User: The target is a class I cytochrome c from Rhodothermus; the sequence may be one domain of it.
Target: MRTLQVVLLGLAVLAACRSEGQTPSASSEDQVLQLGRRVFQNYCATCHQPNGQGVPGIYPPLTPNEWVQGDKGRLIRLVLHGAQGEMKVGEEVYNNVMTAHDFLTDEQIAAVLTFIRQNFGNQADPVTPEEVAAVRAASRQQGPWDPAVLWEQTGIPQGGD
Starting minibinder: MTPEERRVALKHARHFLIAFEYAQEQGNPNDPASMGFIVRGLRVQAADDPELRAMLDEMPDDPAEFEARFKEFIRKLEQ

Here is the predicted structure of the unmutated complex.
Amino acid sequence: MRTLQVVLLGLAVLAACRSEGQTPSASSEDQVLQLGRRVFQNYCATCHQPNGQGVPGIYPPLTPNEWVQGDKGRLIRLVLHGAQGEMKVGEEVYNNVMTAHDFLTDEQIAAVLTFIRQNFGNQADPVTPEEVAAVRAASRQQGPWDPAVLWEQTGIPQGGD
Amino acid sequence: MTPEERRVALKHARHFLIAFEYAQEQGNPNDPASMGFIVRGLRVQAADDPELRAMLDEMPDDPAEFEARFKEFIRKLEQ
Repeated sequence: MRTLQVVLLGLAVLAACRSEGQTPSASSEDQVLQLGRRVFQNYCATCHQPNGQGVPGIYPPLTPNEWVQGDKGRLIRLVLHGAQGEMKVGEEVYNNVMTAHDFLTDEQIAAVLTFIRQNFGNQADPVTPEEVAAVRAASRQQGPWDPAVLWEQTGIPQGGD
Repeated sequence: MTPEERRVALKHARHFLIAFEYAQEQGNPNDPASMGFIVRGLRVQAADDPELRAMLDEMPDDPAEFEARFKEFIRKLEQ
């Protein structure tokens, strides 16, 4: 669909573009969610499915549960370094491998976790790149987490000495 | 690979295949990035096995071809 994007027209608009002296209105919150959706589609959706429902008995849903809506530091650790072994999500127990996503940038991880925490029926606080960076610096573990151990790993490190 | 490492990798691969086929049954195409991601994870698990790594390095981008080759990889892990 084309607006008059022709924009004389310029080229001052954006988000969509560049035409008259203003960008198309998109909040920084909207830009984060757009990035988060893209990261989700690329790296999460095959296992958790595009609708976040997971795969029965195999991959947990991303609908409201204690992992998705709980402690941000724990969730960041989970995504950065992955997990393997038994994991209780709500009333169900899963026994799977979630691959580490530590190759993603702090911005990408913050965006996808914000997207997850605000979609699929969730309404939880956004995650910031600074929170991801703090957790990454403090959790240089290279192997996957045991979910029982990970459950106790909470909070965002304050950084610094 | 130790027997435990092989068991974990096999579970990992089998579960991904289930999710891959489930997505297709739901009408959701599998993205090449997701296929590359799982290959990357499995390649780390198979770091000390040249034959398994070679199979992973040769995974195609086409979903149908990927599925067939990924099943072959699983069969190799089962040995």
Structures and binding changes alike come from a computational model that scores predicted interfaces; nothing here is measured.
The first variant has three swaps: His12→Ile and Phe16→Val in helix 1, and Ser34→Tyr in helix 2. How does it fare?

Model: It is predicted to weaken binding by a wide margin, so the parent sequence stays as it is. There, the binder's His12 packs against the target's Val97 and hydrogen-bonds to Thr99, Phe16 rests on Thr46 and Cys47, and Ser34 hydrogen-bonds to Asn42 and Thr46. The model finds no clear placement for the variant, so its new contacts can't be read. One inference is that Tyr is too bulky for the spot Ser34 fills, but the three swaps aren't separated.

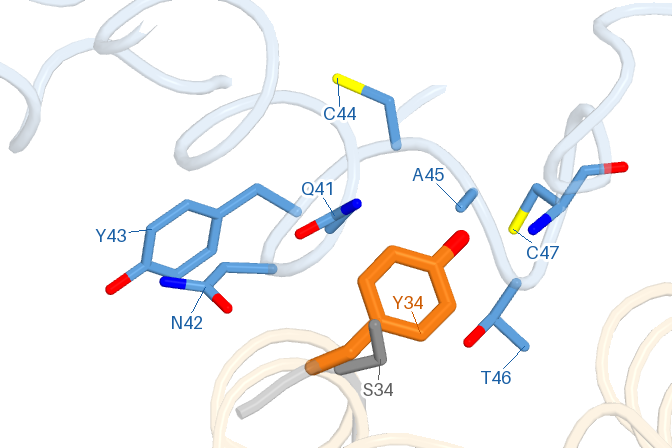
Ser34→Tyr laid onto the starting pose, with the old side chain gray, the new one orange, and target residues including Asn42 and Thr46 blue. The close-ups each come from a single predicted structure, whose polar contacts are dashed; only those that persist from model to model count as bonds in the text.

User: Next, two neighbors in helix 1: Ile18→Tyr and Ala19→Leu. Does the extra size help?

Model: No, this variant is far less likely to bind, by the model, and neither swap is kept. In the parent sequence, Ile18 packs on the target's Ile58 and the small Ala19 sits against Tyr59. With both side chains enlarged, the prediction no longer settles on one way to dock. Crowding is a reasonable guess, though the pair can't show which swap matters more.

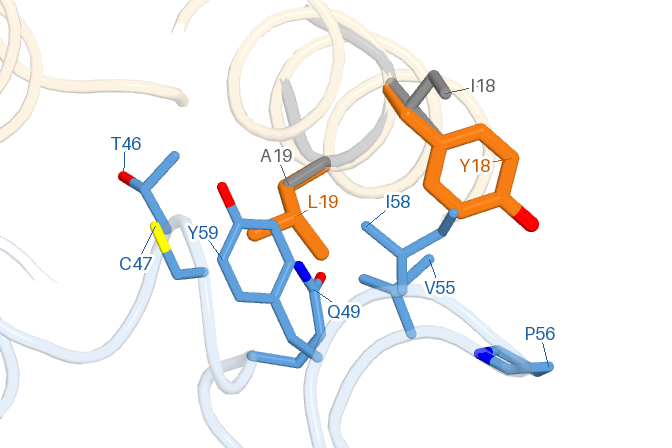
Ile18→Tyr and Ala19→Leu laid onto the earlier pose, near the target's Ile58 and Tyr59.

User: What about His15→Val with Tyr22→Ile, both in helix 1?

Model: The variant ranks much lower, and the parent sequence is unchanged. His15 packs on the target's Ile58, Tyr59 and Asn96 and also hydrogen-bonds to Asn96; Tyr22 lies against Gln49, Val55 and Pro56. Again no trustworthy pose emerges. Val's side chain can't hydrogen-bond to Asn96, and Ile lacks Tyr's aromatic ring, so either loss could plausibly contribute.

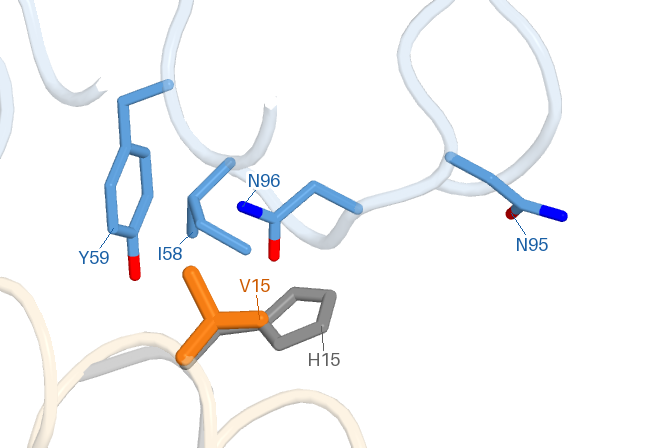
His15→Val laid onto the earlier pose, near the target's Ile58, Tyr59 and Asn96.

User: Now Glu25→Arg in helix 1 and Phe37→Asp in helix 2. One reverses a charge; the other puts a charge where an aromatic ring was.

Model: Predicted binding hardly moves, and the parent sequence is kept. Residue 25 has no steady contact with the target before or after. Phe37 packs on the target's Tyr43, Thr99, His101 and Phe103; Asp37 keeps only Tyr43 and His101, but adds a hydrogen bond to His101. That polar contact may offset the lost packing.

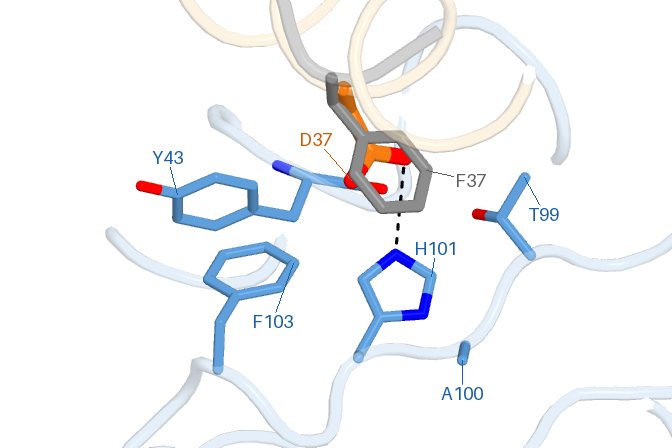
Phe37→Asp beside the target's Tyr43, Thr99, His101 and Phe103.

User: The next variant returns to two histidines in helix 1: His12→Gln and His15→Ser.

Model: This one is predicted to strengthen binding, and both swaps are carried forward. Gln12 does what His12 did, packing on the target's Val97 and hydrogen-bonding to Thr99. Ser15 gives up the packing on Ile58 and Asn96, yet keeps Tyr59 and the hydrogen bond to Asn96. Perhaps a small polar side chain suits position 15 because it saves that bond with less bulk, but the gain belongs to the pair.

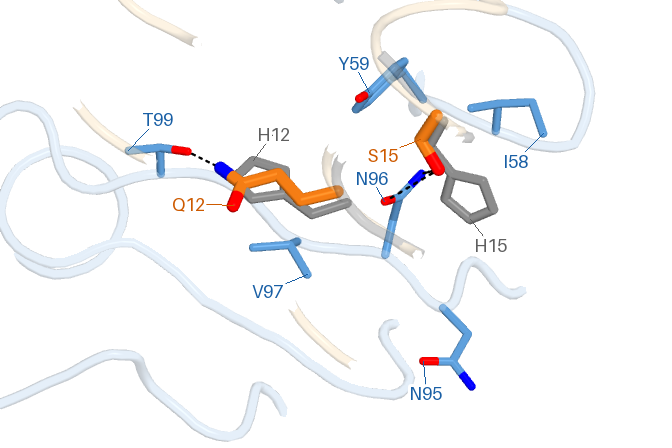
His12→Gln and His15→Ser, near the target's Tyr59, Asn96, Val97 and Thr99.

User: With Gln12 and Ser15 in place, try Phe16→Leu in helix 1 plus Ala33→Thr and Ala46→Val in helix 2.

Model: The model predicts a large boost to binding, and all three swaps join the parent sequence. The contacts don't readily explain it. Leu16 only grazes the target's Cys47 and Tyr59, where Phe16 had packed on Thr46 and Cys47. Lys11 loses its bond to Asn95, and Ser34 loses its hydrogen bonds to Asn42. On the other side, Thr33 packs on Tyr43 as well as Asn42, and the binder's Ile38 now reaches Thr46. Residue 46 has no steady target contact either way. No single swap can claim the gain.

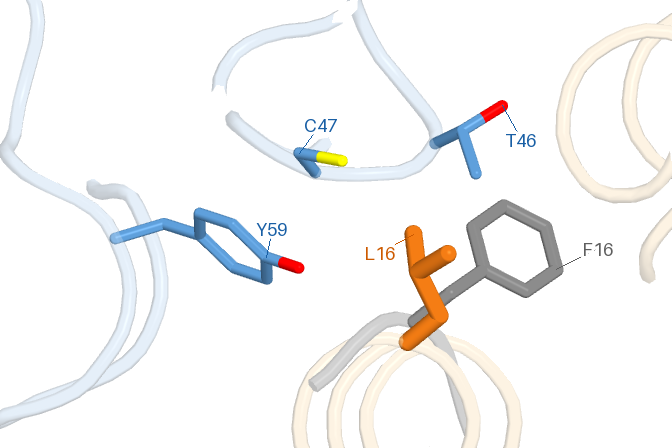
Phe16→Leu near the target's Thr46, Cys47 and Tyr59.

User: Next come Ser15→Thr in helix 1, and Ser34→Met and Phe37→Met in helix 2.

Model: The swaps are predicted to destabilize the complex badly, and none is kept. Before them, Ser15 packs on the target's Tyr59 and hydrogen-bonds to Asn96, Ser34 lightly touches Asn42 and Thr46, and Phe37 packs on Tyr43, Thr99, His101 and Phe103. Afterward the model has no dependable pose to offer. Met is much larger than Ser at 34 and isn't aromatic at 37; both are possible causes, neither isolated.

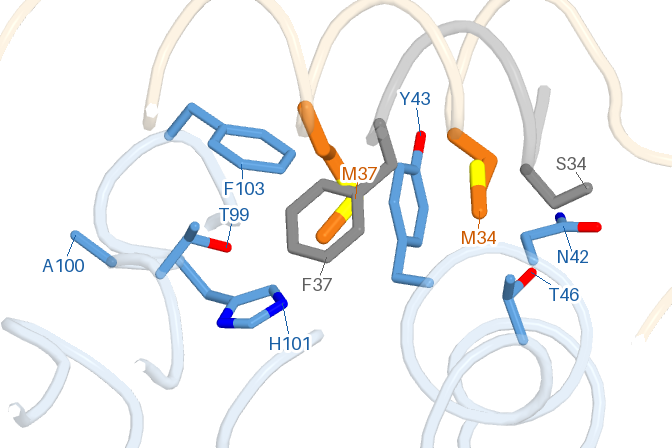
Ser34→Met and Phe37→Met, near target residues including Asn42, Tyr43, Thr46 and His101.

User: Then Tyr22→Trp at the far end of helix 1, with Asn28→Ser in the loop after it.

Model: This variant ranks higher, and both swaps are carried forward. Trp22 packs on the same target residues as Tyr22 did: Gln49, Val55 and Pro56. Ser28, like Asn28, sits on Pro50. What changes is nearby: the backbones of Ala19 and Ala23 now hydrogen-bond to Gln49, and Asn30 bonds to Thr46, while Ile38 lets go of Thr46. A better-seated helix end and loop may explain the gain, but the two swaps aren't told apart here.

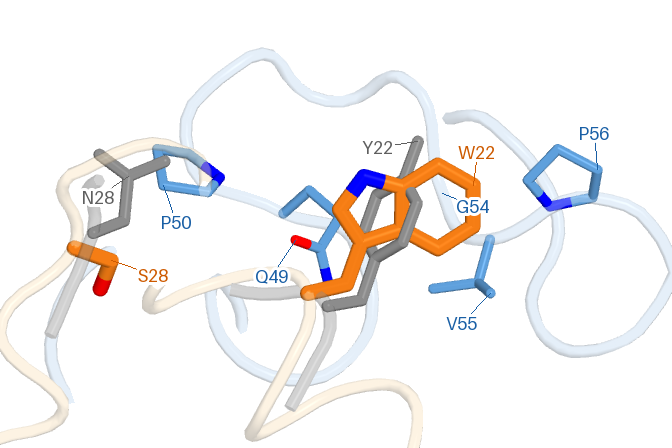
Tyr22→Trp and Asn28→Ser beside the target's Gln49, Pro50, Val55 and Pro56.

User: Now Gln12→Arg in helix 1 and Arg40→Val in helix 2, which adds a positive charge at one site and removes one at the other.

Model: Predicted binding drops sharply, so Gln12 and Arg40 stay. Gln12 packs on the target's Val97, and Arg40 lies along Phe103. No clear pose is predicted for the variant. A charge beside greasy Val97 may be unwelcome, and Val is too short to replace Arg's long side chain over Phe103, but the pair leaves the blame open.

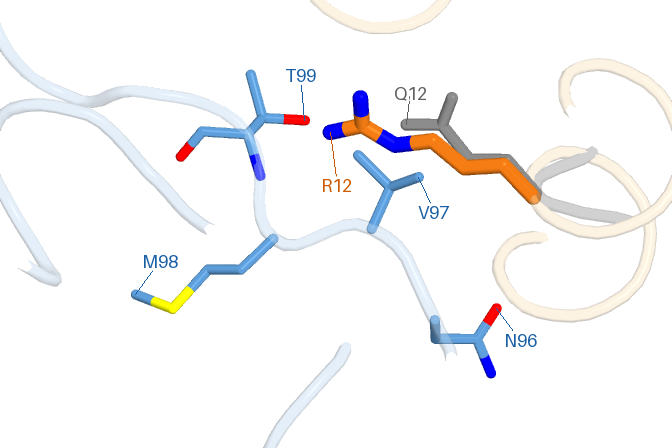
Gln12→Arg laid onto the earlier pose, near the target's Asn96, Val97 and Thr99.

User: Two more in helix 1: Lys11→Glu, a charge reversal, and Ser15→Gln.

Model: By the model, this variant is much less likely to bind, and the parent sequence stands. Lys11 hydrogen-bonds to the backbone of the target's Asn95; Glu11 makes no steady contact at all. Gln15 keeps the bond to Asn96 and gains a backbone bond to Tyr59, but no longer packs on Tyr59. The lost Lys11 contact is the clearer change, though the longer side chain at 15 could also contribute.

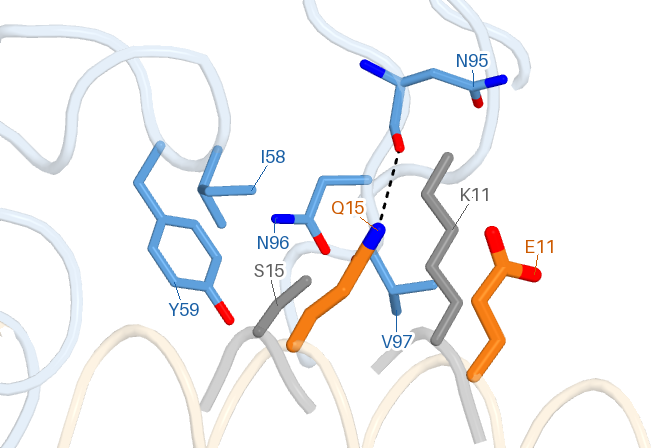
Lys11→Glu and Ser15→Gln near the target's Tyr59, Asn95 and Asn96.

User: What do Glu21→Gln and Ala23→Leu in helix 1 do, together with Thr33→Pro in helix 2?

Model: Together they are predicted to diminish binding strongly; none is kept. Residue 21 has no steady target contact before or after. Leu23 packs on the target's Thr46 and Pro50 but loses the backbone hydrogen bond to Gln49 that Ala23 made. Pro33 keeps Asn42 and drops Tyr43. Ser28 also leaves Pro50, Asn30 loses Thr46, and Phe37 loses Thr99. Leu23's added bulk may be pushing the nearby loop aside, but Pro33 could share the cost.

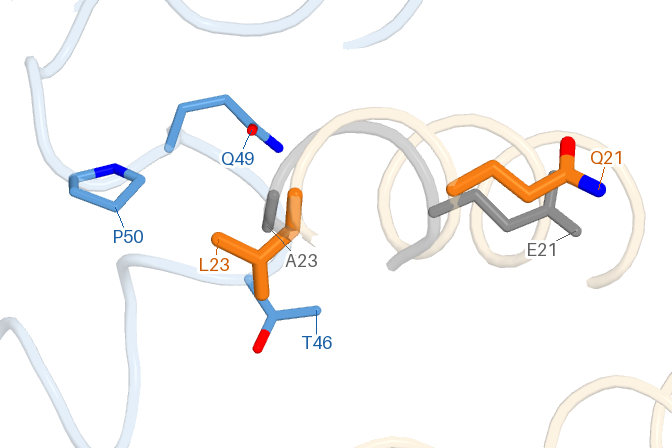
Glu21→Gln and Ala23→Leu near the target's Thr46, Gln49 and Pro50.

User: Suppose Ala23→Leu comes instead with Val44→Lys in helix 2.

Model: It still ranks lower, though the fall is less severe, and the parent sequence is unchanged. Leu23 again trades the bond to the target's Gln49 for packing on Thr46 and Pro50, and Ser28 again loses Pro50. Lys44 merely brushes Ala100, where Val44 had no steady contact. The repeated pattern makes a larger residue at 23 a suspect, without proving it.

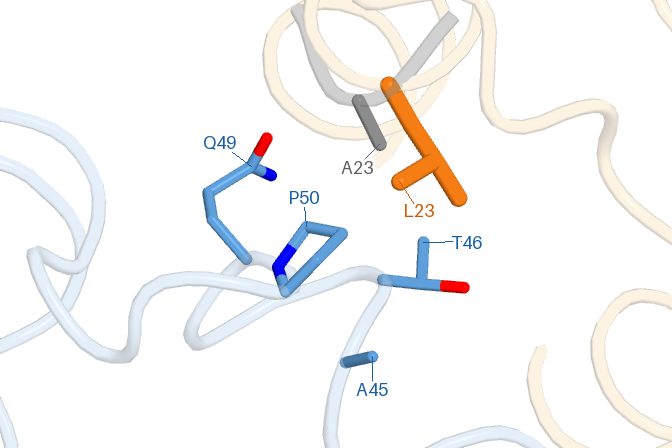
Ala23→Leu near the target's Thr46, Gln49 and Pro50.

User: Back to position 11, now with a greasy side chain: Lys11→Ile, paired with Pro32→Ala at helix 2.

Model: Binding is predicted to weaken greatly, and both swaps are dropped. Ile11 packs on the target's Asn96 but can't make Lys11's hydrogen bond to the backbone of Asn95. The whole pose shifts: Ser34 and Phe37 move onto Thr46, Phe37 also meets Cys47, and the contacts of Ala19 and Ala23 with Gln49 and of Ser28 with Pro50 disappear. Losing a polar, charged side chain at 11 may matter, but residue 32, which has no steady target contact, could still affect the fold.

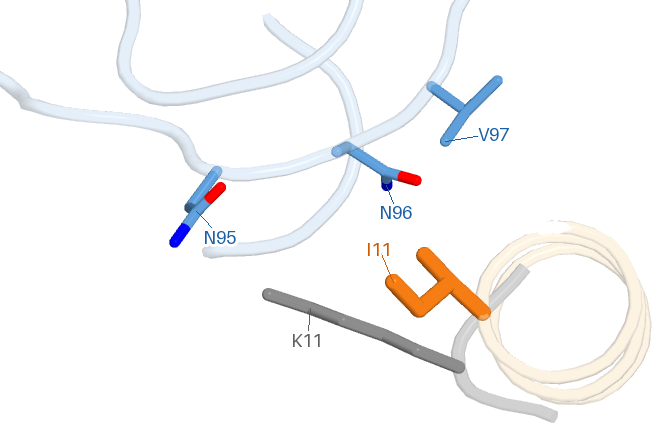
Lys11→Ile near the target's Asn95, Asn96 and Val97.

User: Next, Trp22→Tyr, restoring the original residue, with Ser34→Ala in helix 2.

Model: The variant ranks level with the parent sequence, which is retained. Tyr22 still packs on the target's Gln49 and Val55 but lets go of Pro56. Ala34 grazes Asn42 and Thr46 much as Ser34 does, without the touch on Gln41. Tyr and Trp are both large aromatics, which may be why they seem nearly interchangeable.

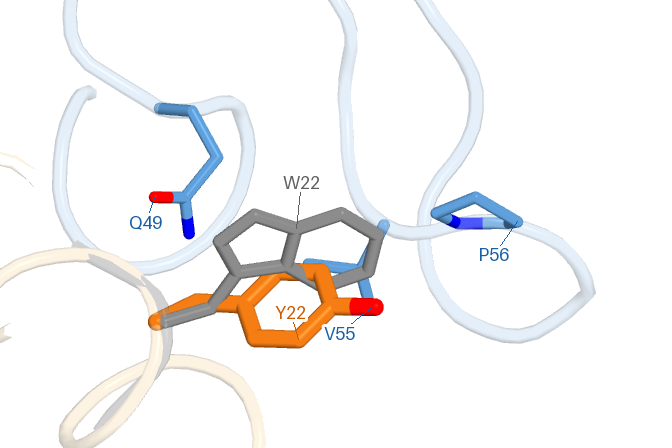
Trp22→Tyr beside the target's Gln49, Val55 and Pro56.

User: Now Ala23→Leu and Thr33→Pro return, joined by Arg40→Phe in helix 2.

Model: This trio is predicted to destabilize the complex severely, and the parent sequence stays. Phe40 actually gains neighbors, packing on the target's Thr99 and His101 as well as Phe103. Elsewhere the earlier losses recur: Ala23's bond to Gln49, Thr33's packing on Tyr43, Ser28's on Pro50, Asn30's bond to Thr46 and Phe37's packing on Thr99. Extra aromatic contact at 40 evidently doesn't make up for them.

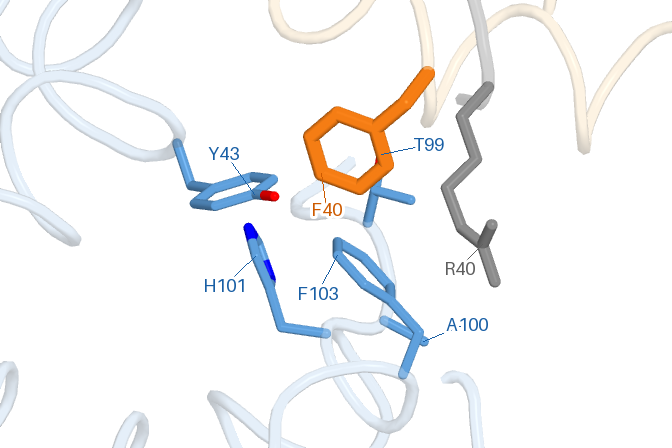
Arg40→Phe near the target's Thr99, His101 and Phe103.

User: Consider Val8→Leu and Ala23→Gly in helix 1 with Arg40→Tyr in helix 2.

Model: The prediction is close to a tie, so none of these swaps is carried forward. Leu8 packs on the target's Val97, which Val8 only grazed, and Tyr40 reaches Thr99 as well as Phe103. Gly23 loses the backbone bond to Gln49, and Asn30 loses Thr46, while Ile38 picks up Thr46. Gains and losses may cancel. It also suggests that the missing bond to Gln49 doesn't by itself account for the poor results with Leu23.

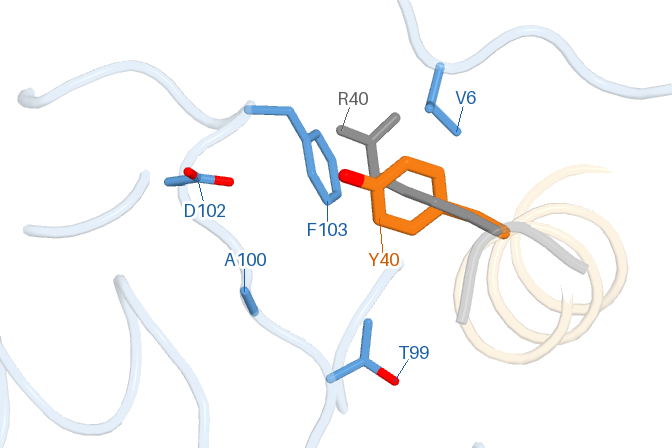
Arg40→Tyr near the target's Thr99 and Phe103.

User: Then Leu16→Val in helix 1, with Phe37→Trp and Gln45→Ile in helix 2.

Model: It ranks far lower, and the parent sequence is kept. Trp37 holds every target residue Phe37 did: Tyr43, Thr99, His101 and Phe103. Val16 keeps a light touch on Tyr59 but loses Cys47, and Ile45 gives up Gln45's slight contacts with Gln84 and Val97. Ala19 and Ala23 also lose their bonds to Gln49, despite new contacts from Ser34 and Ile38 to Thr46. Val16 may simply be too small, but the contacts don't settle the cause.

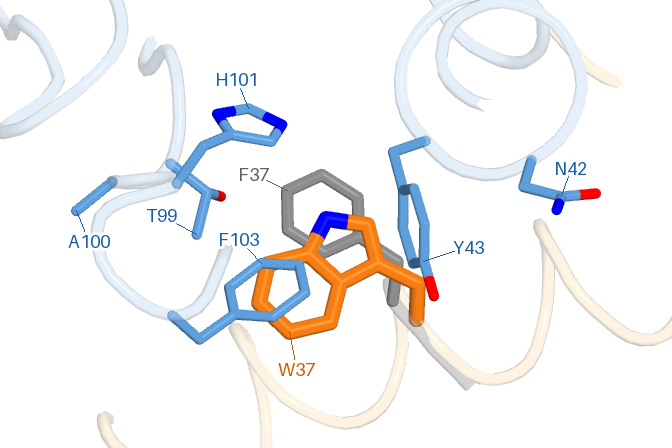
Phe37→Trp near the target's Tyr43, Thr99, His101 and Phe103.

User: Trp22→Tyr again, this time with Glu72→Ala in helix 4?

Model: No real change is predicted, and the parent sequence remains. Tyr22 packs on the same target residues as Trp22: Gln49, Val55 and Pro56. Residue 72 has no steady contact with the target in either form, so a flat result is unsurprising.

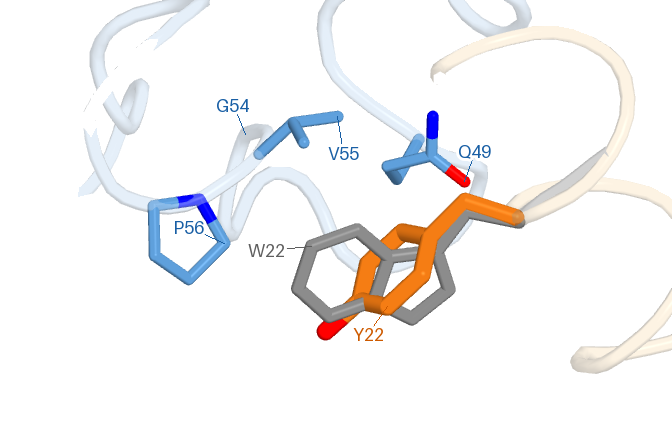
Trp22→Tyr beside the target's Gln49, Val55 and Pro56.

User: And Glu72→Ala with Ala47→Lys, in the loop after helix 2?

Model: Predicted binding is about even with the parent sequence, which stays as it is. Neither position steadily touches the target before or after, so the added positive charge at 47 has no evident partner there.

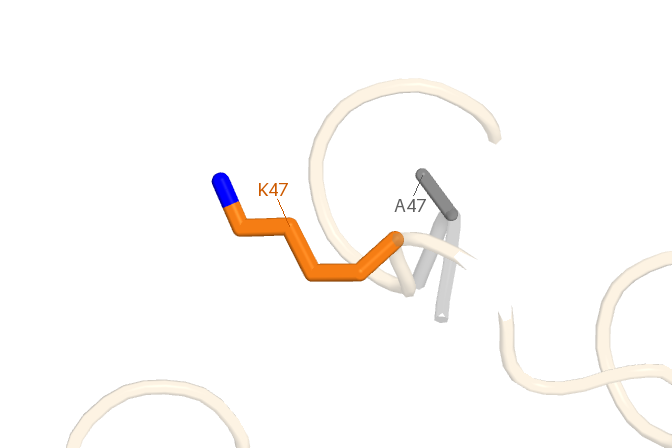
Ala47→Lys, with no target residue close enough to be drawn.

User: Which sequence stands as the overall best, and what separates it from the start?

Model: It is the parent sequence carrying His12→Gln, His15→Ser, Phe16→Leu, Tyr22→Trp, Asn28→Ser, Ala33→Thr and Ala46→Val. The model ranks it far above the start and is confident of its interface.
Best design: MTPEERRVALKQARSLLIAFEWAQEQGSPNDPTSMGFIVRGLRVQVADDPELRAMLDEMPDDPAEFEARFKEFIRKLEQ

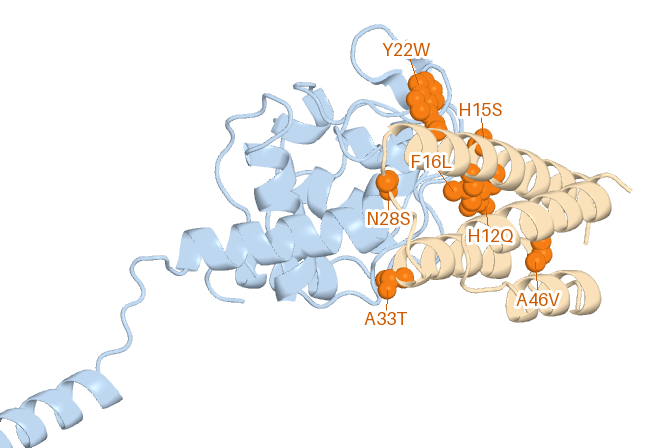
The whole complex, target pale blue and binder pale orange, with the side chains that differ from the start as orange spheres.

User: So what does this target want from a binder?

Model: The predictions favor a helix 1 that is polar at some positions and snug at others. Position 11 favors Lys, bonded to the target's Asn95; Glu and Ile both came with steep predicted losses, each beside another swap. Position 12 accepts His or Gln near Val97, while Ile and Arg appeared only in poorly ranked variants. At 15, small, polar Ser looks best, keeping its bond to Asn96. Leu at 16 came with a large gain, and Val there only with losses, but never alone.

Ile18 and Ala19 are best left alone, since enlarging both was costly. Position 22 wants a large aromatic against Gln49, Val55 and Pro56: Trp and Tyr rank about equally, so the gain that arrived with Trp22 and Ser28 can't be pinned on Trp. Position 23 should stay small; Gly was tolerated, whereas Leu ranked lower in every combination tried.

In the loop, Ser28 on Pro50 and Asn30 bonded to Thr46 are worth preserving. In helix 2, Thr33 is favored over Pro, and 34 should be small: Ala does about as well as Ser, while Tyr and Met came with large losses. Phe37 fills a broad patch around Tyr43 and His101, but the case for an aromatic is unsettled, because Asp was tolerated in the starting design and Trp sat in a poor variant. Arg40 covers Phe103; Tyr seems acceptable, Val and Phe doubtful.

Above all, avoid bulk where the helices sit close to the target, and don't judge a swap by added contacts alone. Changes away from the interface, as at 47 and 72, offer little predicted benefit. Most swaps were tested in company, so these are leanings of the model, not proven rules.